A glutamine on one of the target's β-strands marks this site, with its main chain available for hydrogen bonds to a partner. The target is a PAAR motif-containing protein from Enterobacteriaceae, and the partner is a helical minibinder of 65 residues. All structures and binding outcomes here are computed, and none has been measured.

Target sequence: MKQYSNELTPEMLAAFDESPFTAEQLAGMNDEARSLIEKQNAYNLAHPVTAAYLIATEGSLTRNGGKVFSEYNGRQIKLDDGTVLNVSRVGDEVRYPDGTSAKITNGAGNTPVESIALVGSSLDNGDEIISCPQNAGRRVVRAGESLPENFLK

Starting binder: MTLFELISIVGAKYPSAIDLLNSGGAASLPDSLENIAYFLDKDDPEDRKLAEELRKKAEELAKGQ

This is the structural model for those sequences.
């Protein structure tokens, strides 16, 4: 399974600010749908991306050769090819080839309901998630955003 | 519930879910809403209701409503 990292290219940064829809597609949408997209596009142009972190899932890899195991927990990411991956959370297990294990200790932060792990999350043994098998979902941080107190901490 | 209200509630609860709308490269808005519904916590009764509302809106938009 292909692995993706948090590396941001100039092309990716430009894409985060662009509408995924052509002018023709927007013109064909009903007023409610078009208004939502236009409002989101305006917000994005006013608040440049400062960082982006892939959402970690089952099959994510760590710097020291660990692999993330995340059971079904109600939250998933669907890929374009129909593959569905369980989202990783703080507390999920990482397993190593030598039979040892570790646990994810941080992620997207301590919002009331947001406990997802990210590429860049730390483990309790000092290791770090460095890649994940999906490129569909990210936590994108934009200028002016207040991050949770324990974001990646 | 309007689409804007629905997206606002989801985004307040799960900021990462709104990023799926922007970063998905989706073929359509209905597909993006379906992906967000997948991301919600299907073990949470409130999230199941939100996912149902998202899928309902996606269906309406796919019909050109």
């Amino acid at each position: 399974m292909k692995q993706y990292s948090n590396e941001l290219t100039p092309e990716m940064l430009a894409a985060f600010d662009e509408s995924p829809f052509t002018a023709e597609q927007l013109a064909g949408m009903n007023d409610e749908a078009r208004s939502l997209i236009e409002k989101q596009n305006a917000y994005n142009l006013a608040h440049p991306v400062t960082a982006a972190y892939l959402i970690a899932t089952e099959g994510s890899l760590t710097r020291n050769g660990g692999k993330v195991f995340s059971e079904y927990n109600g939250r998933q990411i669907k890929l374009d090819d129909g593959t569905v991956l369980n989202v990783s959370r703080v507390g999920d297990e990482v397993r190593y080839p030598d039979g040892t294990s570790a646990k994810i200790t941080n992620g997207a932060g301590n919002t009331p309901v947001e406990s997802i792990a990210l590429v860049g999350s730390s483990l309790d043994n000092g290791d770090e998630i460095i890649s994940c098998p999906q490129n569909a979902g990210r936590r994108v941080v934009r200028a002016g955003e207040s991050l949770p107190e324990n974001f990646l901490k | 519930m309007t689409l804007f209200e629905l997206i606002s509630i989801v985004g307040a609860k799960y900021p990462s879910a709104i990023d799926l709308l922007n970063s998905g490269g989706a073929a359509s808005l209905p597909d993006s809403l379906e992906n967000i519904a997948y991301f919600l916590d299907k073990d949470d009764p409130e999230d199941r209701k939100l996912a149902e509302e998202l899928r309902k809106k996606a269906e309406e938009l796919a019909k050109g409503q």

That glutamine is Q76. Each step makes substitutions in the binder, always building on the best design so far and being compared with it.

Step 1 combines F4I and S32A. F4, in helix 1, rests against target K39, while S32, in helix 3, has no steady partner. Honestly, the double mutant looks like a large improvement in predicted binding. I4 now lies against target L36, and A32 still makes no steady contact. Isoleucine may suit that leucine surface, and alanine may stabilize its helix, but we cannot divide the credit. Both substitutions carry forward.

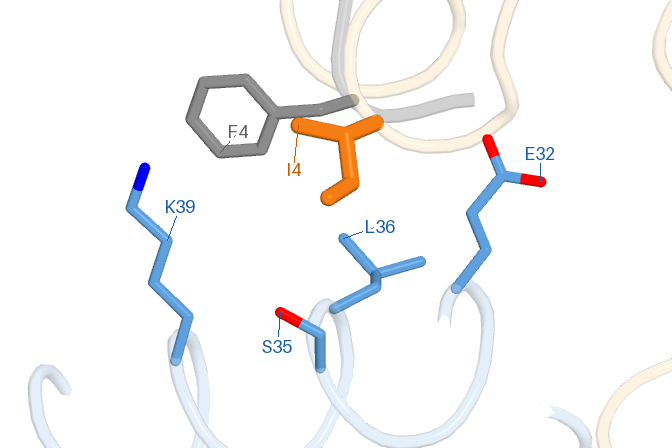
F4I near target L36 and K39, with the old side chain gray, the new one orange and target residues blue. These views use one predicted model apiece and draw its polar contacts as dashes; the text follows the consensus of the predictions, so the two can differ.

Step 2 is N22K, in helix 2, where the asparagine packs against target Q40 and hydrogen-bonds to it. The effect on predicted binding is strongly detrimental. Lysine lies against target F16 instead, and binder D19, L20 and S23 each lose a contact. It is probably too long to reproduce the short amide's bond, so N22 stays.

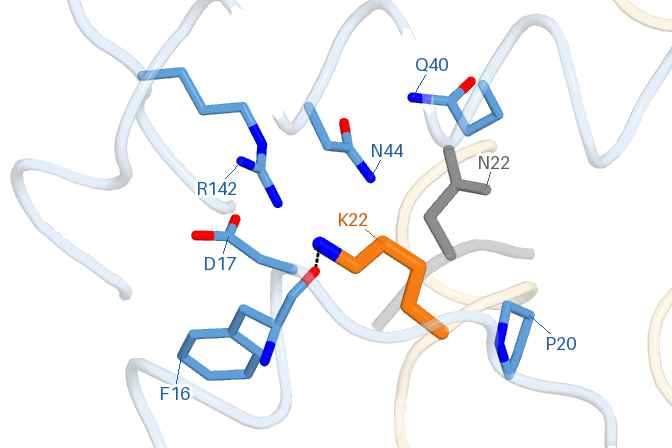
N22K near target F16, P20 and Q40.

Step 3 pairs I4Q with Q65R. I4 touches target L36, and the terminal Q65 has no steady partner. This variant gives a predicted affinity loss and is set aside. Q4 keeps the L36 contact and hydrogen-bonds to target S35, while R65 only grazes target N30. A polar group beside leucine may be costly, although either substitution could be responsible.

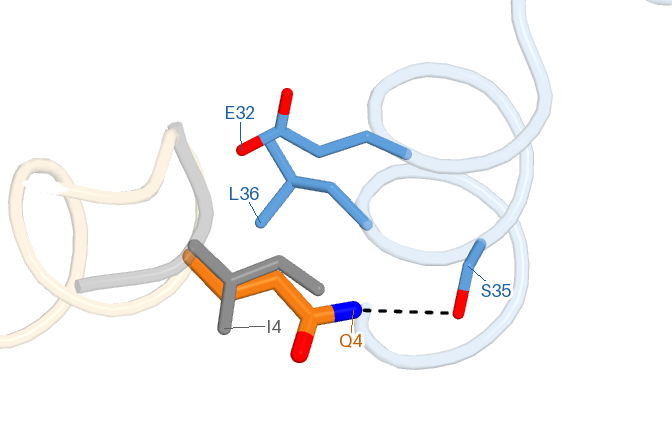
I4Q near target E32, S35 and L36.

Step 4, N22A, returns to the asparagine that bonds to target Q40. The mutant looks like a long way backward in the prediction, and we keep N22. Alanine makes no steady contact. Since both a long and a short replacement fare badly, the missing amide interaction is the likely common cause.

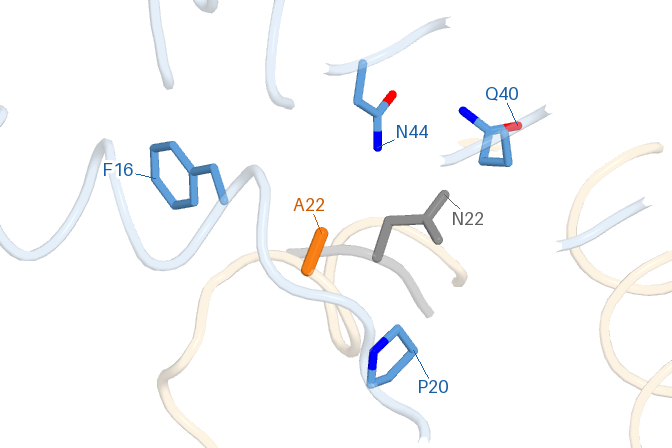
N22A near target F16, Q40 and N44.

Step 5 is F39A, in helix 3. The ring sits against target I55, V87 and I116, while its backbone bonds to target R75 and Q76. The computed effect on binding is severely detrimental, so F39 stays. The variant cannot be placed reliably on the target. Presumably a methyl group leaves too much of that hydrophobic patch uncovered.

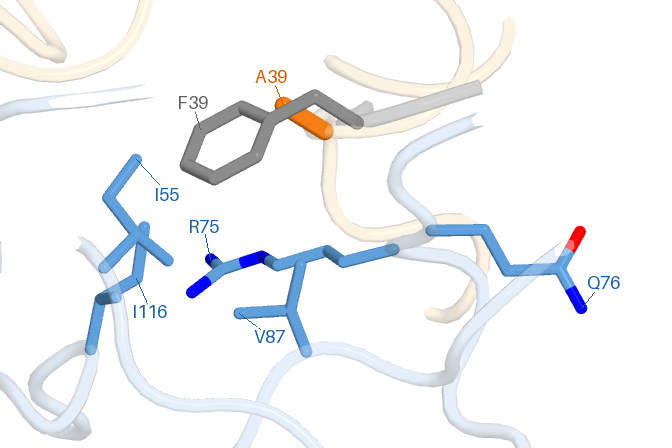
F39A near target I55, Q76, V87 and I116.

Step 6 combines Y38S and L61N. Y38, in helix 3, pairs its backbone with target Q76 and packs against Q76, K78 and V84. L61, in helix 4, touches target A33. The variant comes out at about parity in predicted affinity and is not adopted. S38 loses the packing but keeps the backbone bond, and N61 hydrogen-bonds to target N30. The tyrosine ring may be dispensable, or gains elsewhere, including a salt bridge from binder K57 to target E32, may offset its loss.

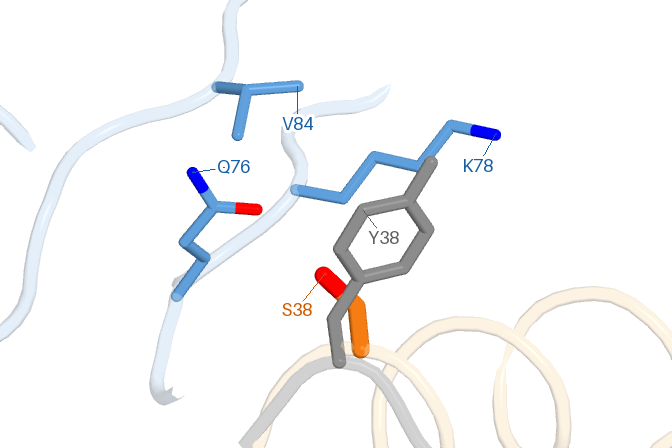
Y38S near target Q76, K78 and V84.

Step 7, F39V, puts a branched side chain where the ring meets target I55, V87 and I116. Honestly, the mutant looks like a major setback for predicted binding, and it is dropped. No dependable bound arrangement emerges. Valine is hydrophobic, but probably too short to span the patch.

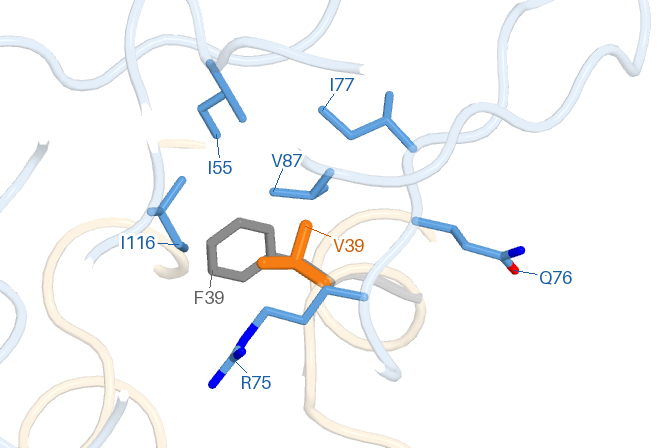
F39V near target I55, I77, V87 and I116.

Step 8 makes two loop substitutions, A27H and D43Q. The backbone of A27 bonds to target Q25, and D43 brushes target Y72, N73 and G74. Their joint effect on modelled binding is very unfavorable, and neither is kept. With the binder's placement uncertain, contacts cannot tell us which is to blame.

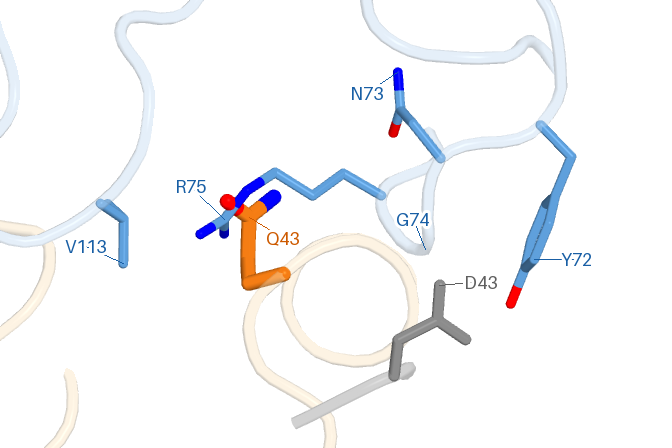
D43Q near target Y72, N73 and G74, with the variant laid onto the earlier design's pose.

Step 9 is F39I, again replacing the ring that covers target I55, V87 and I116. The result is a large predicted affinity loss, with no trustworthy pose, and F39 remains. Even this larger aliphatic group does not stand in for phenylalanine, which suggests that the ring's reach and flat shape matter.

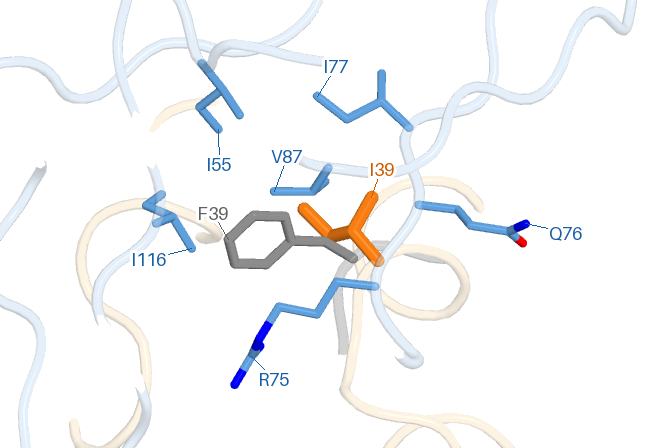
F39I near target I55, V87 and I116, with the variant laid onto the earlier design's pose.

Step 10 is L20M, in helix 2, where leucine lies against target G137. In the prediction, the mutant looks like a big move backward, so L20 stays. Methionine touches the same glycine, and the contacts do not explain the drop.

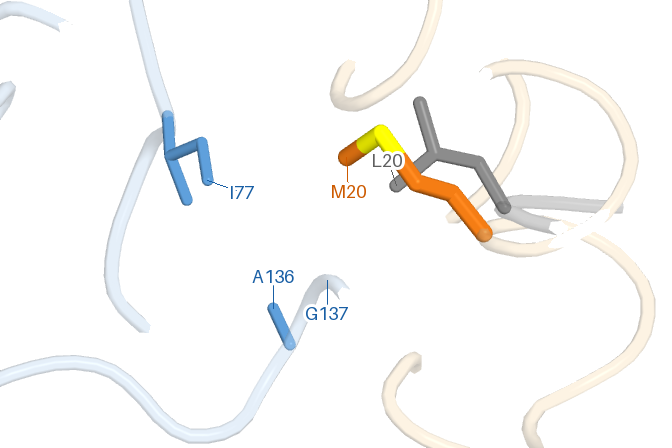
L20M near target I77, A136 and G137.

Step 11 joins L21M and D41L. L21, in helix 2, lightly contacts target P20, L36, I37 and Q40, and the loop residue D41 rests against target R75. The effect on predicted binding is strongly detrimental, and both are discarded. The model finds no convincing complex. Removing a negative charge beside arginine could hurt, but neither substitution is tested alone.

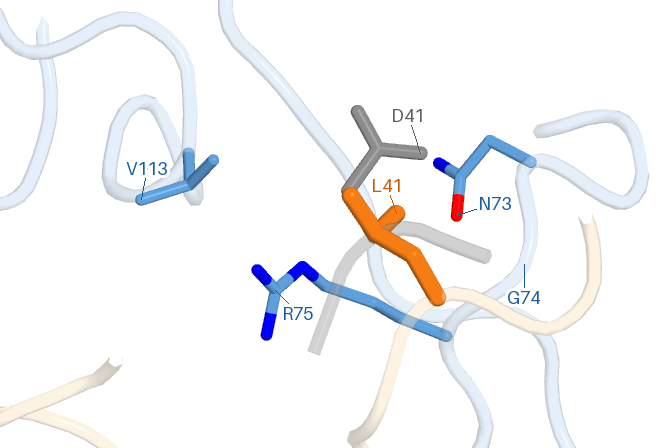
D41L near target G74, R75 and V113.

Step 12 is S23M. This loop serine touches target F16, and its backbone bonds to target R138. The variant shows a predicted affinity loss, so S23 stays. Methionine reaches both F16 and V140 on the target, but the R138 bond disappears. The added bulk may displace the loop at a cost that the extra packing cannot repay.

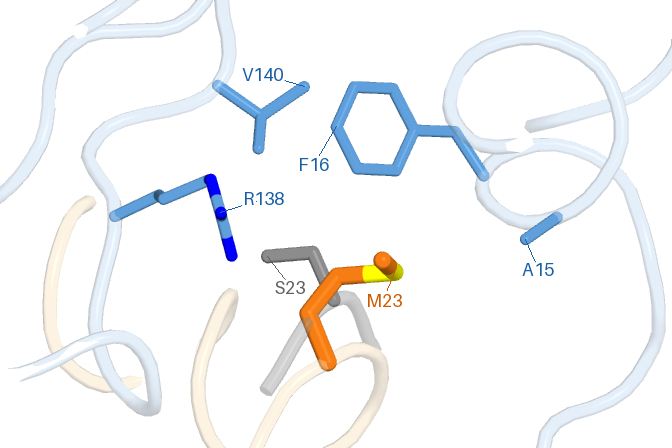
S23M near target F16, R138 and V140.

Step 13 is D43N, at the loop aspartate that skims target Y72, N73 and G74. Honestly, the mutant looks like a large improvement in computed binding. N43 hydrogen-bonds to the backbone of target N73, although binder L20 and F39 each lose a packing contact. Asparagine keeps aspartate's size, sheds its charge and can donate a hydrogen bond, which probably suits this stretch of main chain. D43N joins F4I and S32A in the best design so far.

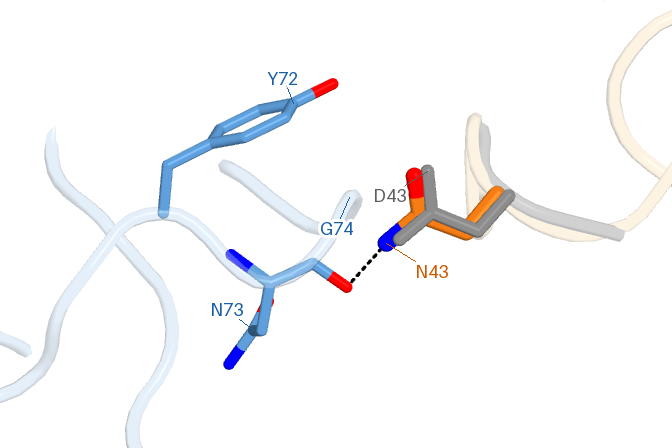
D43N near target Y72, N73 and G74.

Step 14 is A27W, at the loop alanine whose backbone bonds to target Q25. The predicted effect on binding is heavily detrimental, and A27 is retained. As with the variant containing A27H, no reliable pose is found. The position may have little room for a bulky ring.

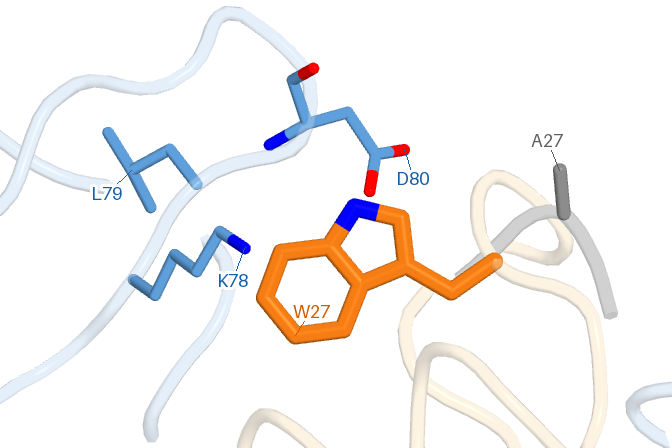
A27W near target K78, L79 and D80, with the variant laid onto the earlier design's pose.

Step 15 combines A32L and F39T in helix 3. A32 just reaches target F21, while F39 now packs against target I55, R75 and V87 and retains its backbone bonds. The variant suffers a large loss of predicted affinity and is not kept. Its position on the target is unresolved. Losing the ring is probably enough to explain this, given the other F39 variants, so we learn little about A32L.

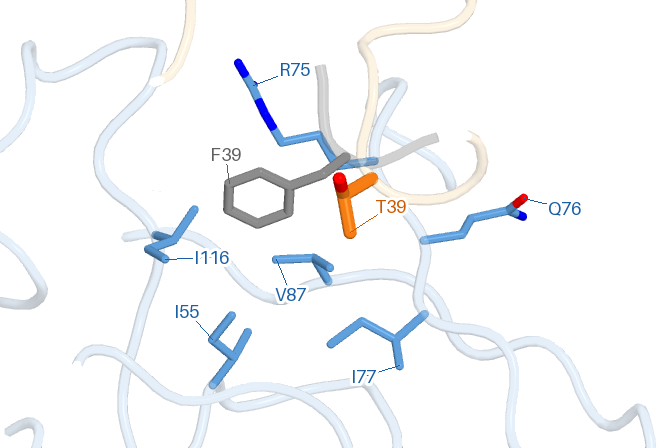
F39T near target I55, R75, Q76 and V87.

Step 16 introduces P15F and S16F into helix 2. P15 lies against target E114 and R139, and S16 bonds to E114 through both backbone and side chain. The mutant looks like a substantial retreat in predicted binding and is set aside. F15 touches target R139 and E145, and F16 of the binder touches target I55, V113, I116 and R139. However, the E114 bonds vanish, the binder shifts, and its L3 loses hold of target E32 and A33. Together, the rings seem to gain local packing at the expense of the overall fit.

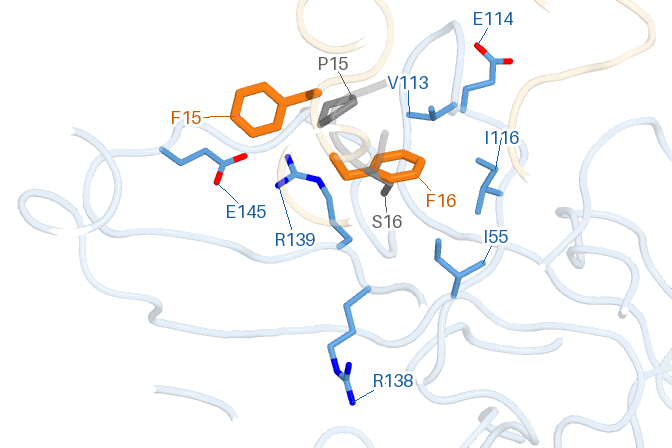
P15F and S16F near target I55, V113, E114, I116, R139 and E145.

The best design overall carries F4I, S32A and D43N, and its predicted binding ranks far above that of the start.

Final binder: MTLIELISIVGAKYPSAIDLLNSGGAASLPDALENIAYFLDKNDPEDRKLAEELRKKAEELAKGQ

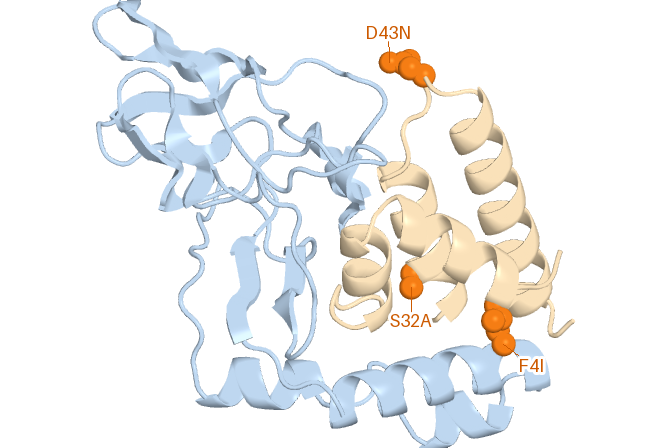
The final complex, with the target pale blue, the binder pale orange and the side chains changed by F4I, S32A and D43N as orange spheres.

What does this target want? The predictions favor a binder with phenylalanine at 39, covering target I55 and V87, and with the backbones of residues 38, 39 and 42 paired to target Q76 and G74. They favor asparagine at binder position 43, bonding to the main chain of target N73. Asparagine also beats lysine and alanine at 22, although its bond to target Q40 is not a steady feature of the final model. Binder I4 and A32 are favored as a pair, with I4 joining L3 and I7 against target L36.

Elsewhere in the binder, the predictions support keeping L20, small residues at 23 and 27, and the P15 and S16 pair beside target E114. They argue against trading the ring at 39 for a small or β-branched side chain, and against adding hydrophobic bulk where it costs existing hydrogen bonds.